Engineer: The target is the ketosteroid isomerase-like protein from Sphingobium boeckii: MPRLGFSCDQSILWRHSMRDAKAQEISDGILQMYRSRDAGFLAKMAADDFVFWDNVSVVEKTVDTIMTEFNQHVGQFESLDATPVRFEPLSDGFLLQYVVQGFVERDESAKDQHVCLIVRLKEGRIARIDEYCDSGG

The starting nanobody, numbered sequentially along its chain, is: QVQLQESGGGLVQAGGSLRLSCAASGSTSSINAMGWYRQAPGKQRELVAVIQRGITNYADSVKGRFTISRDNAKNTVYLQMDSLRPEDTAVYYCNAVVYVGIRVDYWGQGTQVTVSS

Co-folded model of the target and the binder:
Amino acid sequence: MPRLGFSCDQSILWRHSMRDAKAQEISDGILQMYRSRDAGFLAKMAADDFVFWDNVSVVEKTVDTIMTEFNQHVGQFESLDATPVRFEPLSDGFLLQYVVQGFVERDESAKDQHVCLIVRLKEGRIARIDEYCDSGG
Amino acid sequence: QVQLQESGGGLVQAGGSLRLSCAASGSTSSINAMGWYRQAPGKQRELVAVIQRGITNYADSVKGRFTISRDNAKNTVYLQMDSLRPEDTAVYYCNAVVYVGIRVDYWGQGTQVTVSS
């Protein structure tokens, strides 16, 4: 974006900064879901028409479904963390790359998972999450 | 939570057949894929076969000899093993995969398959 000295340019830059700050806040909340092992953040931030989709299941899910399923299954990990790799604001949301580190004492097959989300926002709420994750073999 | 119970392992002569079964219970509506892995002594666990939404994939070493299938009504996956070879000897583990913003794997306790020459 070009930087000009006009008040219109200042208004555009301010709006981009506020959108980026909101997007960063939401991305931090998504990462925190892993650390807390609670997806309640999604229900808090979901738009009315929220959709979750991932490249492995290829099934679109409501916020209630993905929150319930996440909460039901993440208890298997003794510890769970998410480390951001890359955050890129987009015009209607953001891209977030991160690594999920899960530990299961008795399961040597548990491994770090690399995830890329394309998140669409609508009026400061999450309208859609497209998750691309390592499908593993 | 998902629990997996394998059955059908045993001792068989080379060239023979076995059918493994794995019944899933618990939160089974969340299961994305089911499959079979095996682990021979001193080796890493390796994929044998996986089925996801009716699409099957096999390790090269078992193609044409093993067949994976799933009975969705019973939440049970099967592995039909034909033309067995001594190198198929291993503990066979049932696996169920759930994707919920993270991959979660569930494993059975394993069933021994021993193929004598």
């Amino acid at each position: 974006m070009p930087r000009l000295g006009f008040s219109c340019d200042q208004s555009i830059l301010w709006r981009h900064s506020m959108r980026d700050a909101k997007a960063q806040e939401i991305s931090d909340g998504i990462l925190q879901m892993y650390r807390s092992r609670d997806a309640g953040f999604l229900a808090k931030m979901a738009a009315d028409d929220f959709v979750f989709w991932d490249n492995v299941s290829v099934v679109e899910k409501t916020v209630d479904t993905i929150m319930t399923e996440f909460n039901q299954h993440v208890g298997q990990f003794e510890s769970l963390d998410a480390t951001p790799v890359r955050f890129e604001p987009l015009s209607d949301g953001f891209l977030l790359q991160y690594v999920v580190q899960g530990f299961v004492e008795r399961d040597e097959s548990a491994k770090d998972q690399h995830v890329c989300l394309i998140v669409r926002l609508k009026e400061g709420r999450i309208a859609r999450i497209d998750e691309y994750c390592d499908s593993g073999g | 939570q998902v629990q997996l119970q394998e059955s059908g392992g045993g001792l068989v002569q080379a060239g023979g057949s076995l059918r493994l079964s794995c019944a899933a219970s618990g939160s089974t509506s969340s299961i994305n894929a089911m499959g079979w892995y095996r682990q021979a002594p001193g080796k890493q666990r390796e994929l044998v076969a996986v089925i996801q939404r009716g699409i099957t994939n096999y390790a090269d070493s078992v193609k044409g000899r093993f067949t994976i299938s799933r009975d969705n009504a019973k939440n049970t996956v099967y592995l039909q093993m034909d033309s067995l070879r001594p190198e198929d000897t291993a503990v066979y583990y049932c696996n169920a995969v759930v994707y919920v913003g993270i991959r979660v794997d569930y494993w059975g306790q394993g069933t021994q398959v021993t193929v004598s020459s």

Analyst: All structures and outcomes here are computer predictions, with no laboratory measurement behind them.

Engineer: The first round is Tyr99His, in the binder's CDR3 loop, where tyrosine rests against the target's Val56. Would you expect it to destabilise the complex?

Analyst: Yes, the complex is likely destabilised, so the starting sequence remains the working design. Histidine keeps Val56, reaches the target's Cys133 and hydrogen-bonds to its Glu131. But binder Ser30 and Tyr106 lose hold of the target's His73, which may outweigh those gains and a new backbone bond to it from Ile102.

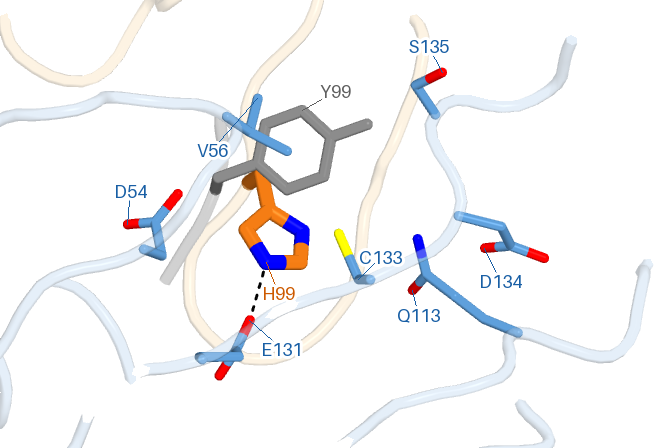
Tyr99His near target Val56, Glu131 and Cys133, with the old side chain gray, the new one orange and target residues blue. Only one of the repeated predictions is pictured each time, with dashes for its possible hydrogen bonds; the discussion ignores those that don't recur across predictions.

Engineer: Binder Tyr106, in CDR3, hydrogen-bonds to His73 and lies against it and Gln76 on a target helix. Does Tyr106Met raise, lower or preserve binding?

Analyst: It is predicted to lower it, so tyrosine stays. Methionine cannot be placed reliably, but losing both the ring and its hydroxyl is a plausible cause.

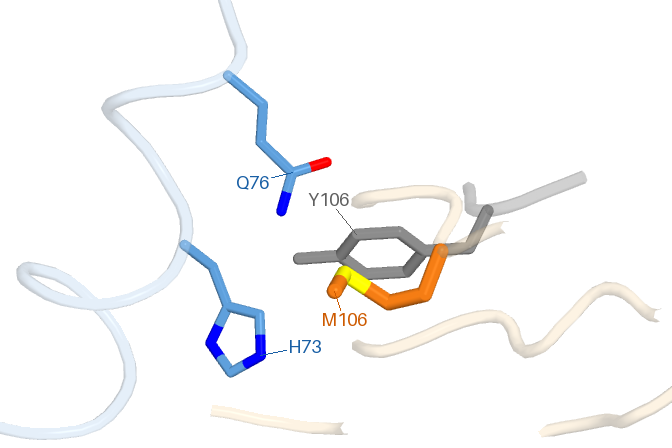
Tyr106Met beside target His73 and Gln76.

Engineer: In CDR1, Ser27 grazes the target's Gln72 and His73, while Ser30 leans on His73. Is binding diminished in Ser27Asn+Ser30Ala?

Analyst: No, predicted binding is enhanced, and both mutations enter the working design. Asn27 settles against Gln72 and makes a backbone hydrogen bond with His73, Ala30 meets the target's Glu69, and binder Tyr99 picks up target Asp54. CDR1 may sit better along the helix, though neither mutation can be credited alone.

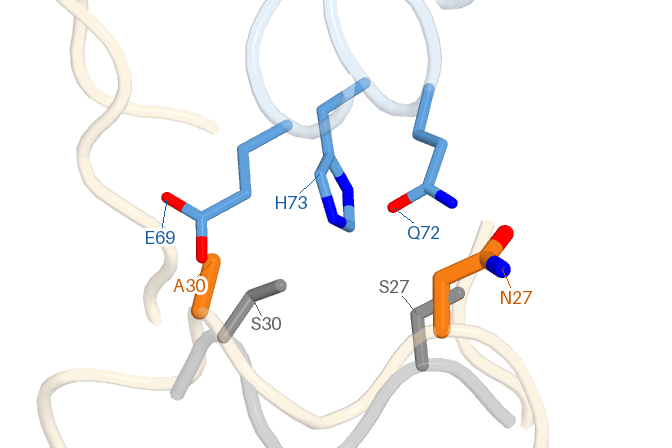
Ser27Asn+Ser30Ala with target Glu69, Gln72 and His73.

Engineer: Binder Tyr99 now touches the target's Asp54, Val56 and Cys133 and hydrogen-bonds to Glu131. Binder Val100 sits against target Glu69, Phe70 and His73. Does Tyr99Trp+Val100Arg leave binding intact?

Analyst: No, it severely impairs modelled binding, and the pair is dropped. Neither residue finds a dependable position. Tryptophan may be too bulky, or arginine too long and charged for the space beside Phe70, or both.

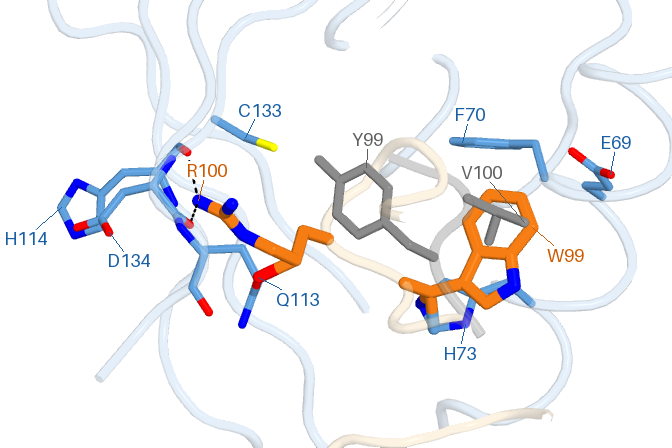
Tyr99Trp+Val100Arg near target Glu69, Phe70, His73 and Cys133.

Engineer: Gly101, in CDR3, makes only a backbone hydrogen bond to the target's Tyr34. Is Gly101Met a gain or a loss for binding?

Analyst: A predicted gain, and it is carried forward. Methionine retains that bond and nestles among the target's Met33, Tyr34, Phe52, Ile66 and Phe70. Its flexible, nonpolar chain probably fills a hydrophobic pocket that glycine leaves empty, although binder Ile102 slips off target Gln113.

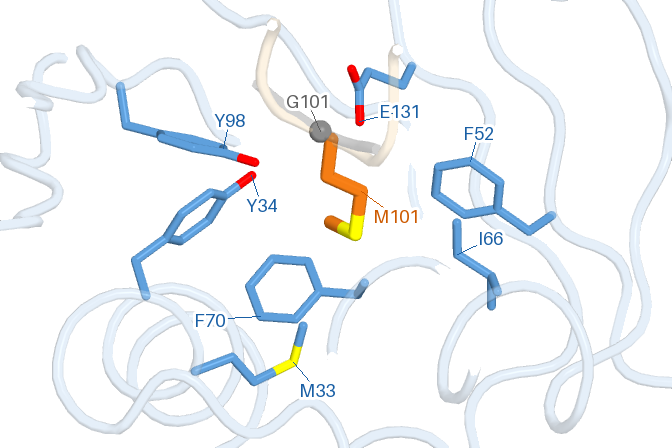
Gly101Met among target Met33, Tyr34, Phe52, Ile66 and Phe70.

Engineer: Binder Asp105, also in CDR3, has no lasting contact with the target. Would you expect Asp105Asn to destabilise the complex?

Analyst: No, stability likely stays about the same, and the working design is unchanged. Asparagine only brushes the target's Asp107, and binder Gln1 loses a hydrogen bond to target Gln76. The charge here seems to matter little.

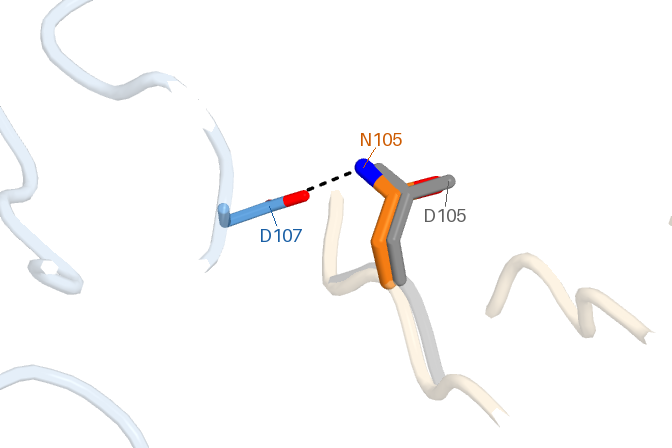
Asp105Asn near target Asp107.

Engineer: Asn32, in CDR1, rests on Val56 in a target loop. Does Asn32Asp raise, lower or preserve binding?

Analyst: The prediction is that it preserves it, so the mutation is not adopted. Aspartate is similar in shape and keeps the same contact, which apparently does not depend on the amide.

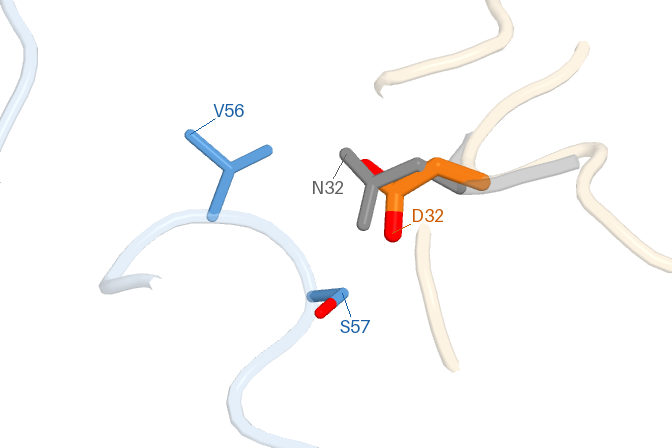
Asn32Asp beside target Val56 and Ser57.

Engineer: With Asn32 still against Val56, is binding diminished in Asn32Pro?

Analyst: Yes, sharply diminished in the prediction, and proline is set aside. It touches both Val56 and the target's Ser57, but binder Asn27 loses its packing against Gln72, and Ala30 leaves Glu69. Proline's restricted backbone may reshape CDR1 and draw it off the helix.

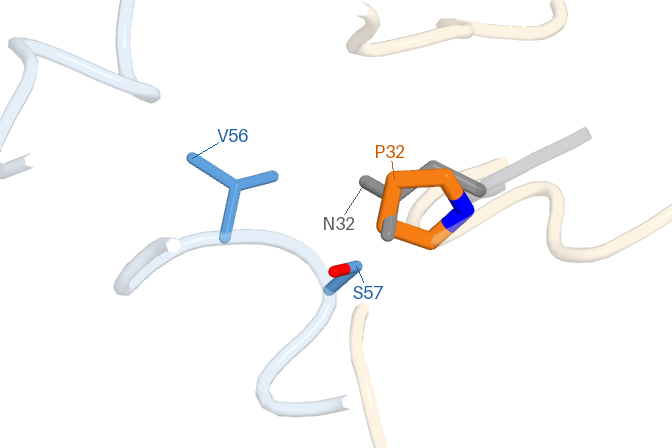
Asn32Pro beside target Val56 and Ser57.

Engineer: Starting again from that asparagine on Val56, does Asn32Val leave binding intact?

Analyst: Yes, and it improves predicted binding, so valine joins the working design. Like proline it reaches Val56 and Ser57, but the other CDR1 contacts survive. A small nonpolar side chain seems to suit Val56, provided the binder's loop keeps its shape.

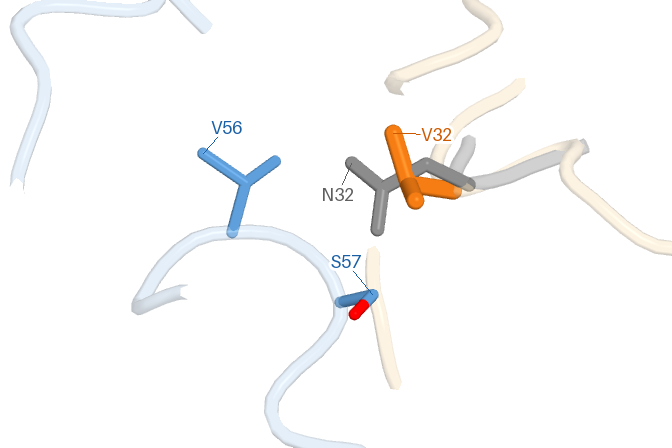
Asn32Val beside target Val56 and Ser57.

Engineer: Binder Tyr99 now spans the target's Asp54, Val56 and Cys133, hydrogen-bonding to Gln113 and Glu131. Binder Val100 still meets Glu69, Phe70 and His73. Is Tyr99Ser+Val100Ile a gain or a loss?

Analyst: A loss by the prediction, so neither is kept. Serine holds only Val56, while isoleucine trades His73 for target Ile66. The binder's Gln1 bond to Gln76 and Met101 packing against Tyr34 also go. Losing tyrosine's reach is a likely cause, but isoleucine's share cannot be separated.

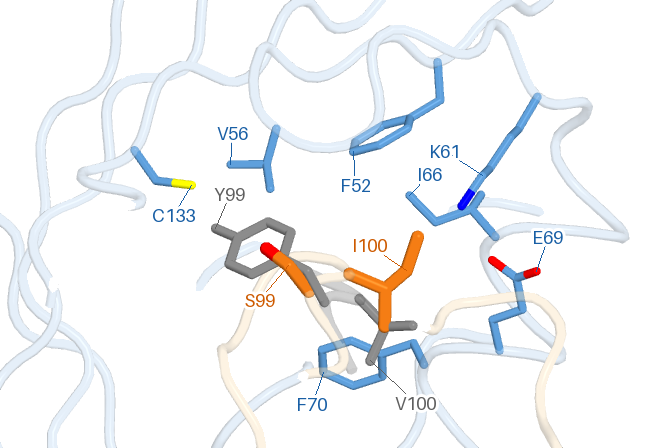
Tyr99Ser+Val100Ile near target Val56, Ile66, Glu69, Phe70 and Cys133.

Engineer: Gln52, in the binder's CDR2, only skims target Val56. Would you expect Gln52Leu to destabilise the complex?

Analyst: No, stability is likely much the same, and glutamine remains. Leucine makes no persistent contact, so its hydrophobic surface presumably has nothing on the target to bury against.

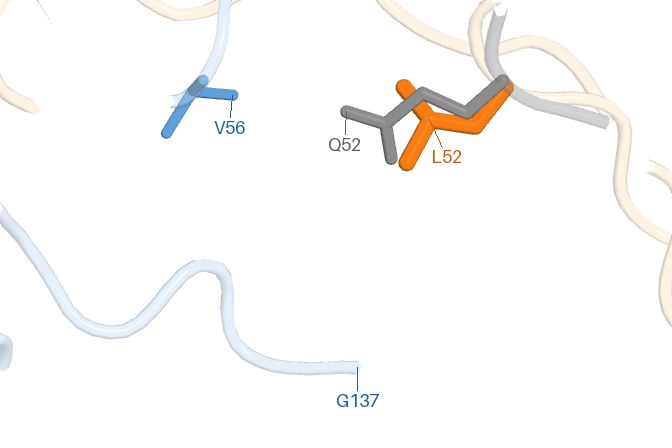
Gln52Leu near target Val56 and Gly137.

Engineer: In CDR3, Ile102 lies against the target's Phe77 and the target's own Val100, while Asp105 just grazes target Arg106 and Asp107. Does Ile102Tyr+Asp105Gln raise, lower or preserve binding?

Analyst: It raises predicted binding, and both go into the working design. Tyr102 sits among the target's Tyr34, Phe70, His73, Val74 and Phe77, hydrogen-bonding to the backbone of Phe70 and Val74. Gln105 makes a backbone hydrogen bond with Arg106. Nearby, binder Val100 shifts from His73 to Ile66, and Met101 stops packing against Tyr34. An aromatic ring anchored by its hydroxyl plausibly suits this aromatic pocket, but Gln105 may contribute too.

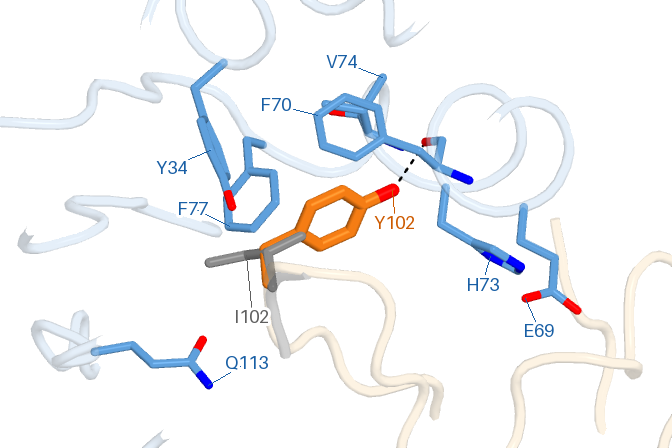
Ile102Tyr among target Tyr34, Phe70, His73, Val74 and Phe77.

Engineer: Binder Tyr102 has that pocket and those backbone bonds, and Tyr106 still holds target His73 and Gln76. Is binding diminished in Tyr102Phe+Tyr106Ser?

Analyst: Yes, predicted binding is diminished, and both tyrosines stay. Phenylalanine keeps most of the packing but has no hydroxyl for the backbone bonds. Serine makes no stable contact, and binder Tyr99 lets go of Gln113. Either mutation could be responsible, and the earlier Tyr106Met result cautions against blaming phenylalanine alone.

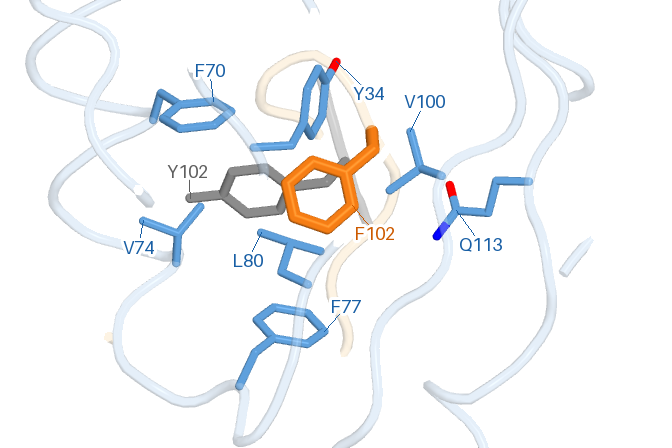
Tyr102Phe among target Tyr34, Phe70, Val74 and Phe77.

Engineer: Arg53, in CDR2, rests on the target's Val58, and Tyr102 remains anchored by Phe70 and Val74. Does Arg53His+Tyr102Arg leave binding intact?

Analyst: No, it is expected to impair binding, so the pair is discarded. His53 keeps Val58, adds Ser57 and hydrogen-bonds to the Val56 backbone. Arg102 turns toward the target's Phe77, Val100 and Gln113, bonding to the backbone of its Ser109 and Lys111. Giving up most of the aromatic pocket may cost more than these new bonds return, though the two mutations are not assessed separately.

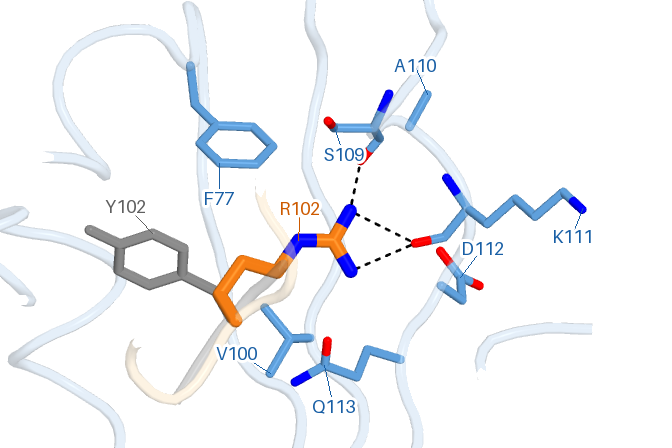
Tyr102Arg near target Phe77, Val100, Ser109, Lys111 and Gln113.

Engineer: Binder Val104, in CDR3, sits against the target's Gln76 and Phe77. Is Val104Ile a gain or a loss?

Analyst: Seemingly neither; predicted binding is about level, and valine is retained. Isoleucine keeps those contacts and also reaches the target's own Val104, but the extra carbon appears to add little.

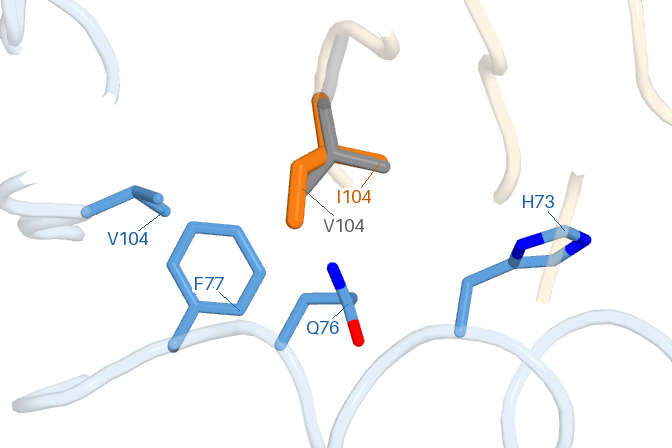
Val104Ile beside target Gln76, Phe77 and Val104.

Engineer: Which design comes out best overall?

Analyst: The one carrying Ser27Asn+Ser30Ala+Asn32Val+Gly101Met+Ile102Tyr+Asp105Gln. Its predicted binding is far better than that of the start, and its interface is modelled with confidence.

Its sequence is: QVQLQESGGGLVQAGGSLRLSCAASGNTSAIVAMGWYRQAPGKQRELVAVIQRGITNYADSVKGRFTISRDNAKNTVYLQMDSLRPEDTAVYYCNAVVYVMYRVQYWGQGTQVTVSS

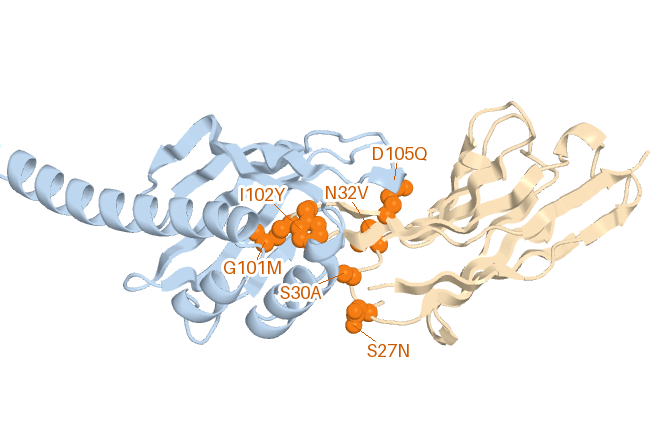
The final complex, with the target pale blue, the binder pale orange and side chains that differ from the start shown as orange spheres.

Engineer: What does this target want from a binder?

Analyst: The predictions favor an interface carried by CDR3. Binder position 101 suits a flexible hydrophobic side chain, methionine here, reaching the target's Met33, Phe52, Ile66 and Phe70. At 102, the best design has a tyrosine that fills the aromatic pocket and bonds to the helix backbone, though it arrives together with Gln105. Tyrosine is also favored at 99, stretching from target Val56 to Gln113 and Glu131, and at 106, against target His73 and Gln76. Compact valines serve at binder positions 100 and 104.

In CDR1, the predictions favor valine at 32 against the target's Val56 and Ser57, with Asn27 and Ala30 together along the helix from Glu69 to His73. The conservative Asp105Asn and Val104Ile, and Gln52Leu at the edge, make little difference.

They argue against proline at 32, the Trp99 and Arg100 combination, and the tested replacements for the tyrosines at 99, 102 and 106, although several of those come in pairs. Above all, new contacts appear to be a poor bargain when they loosen the binder's hold on that target helix.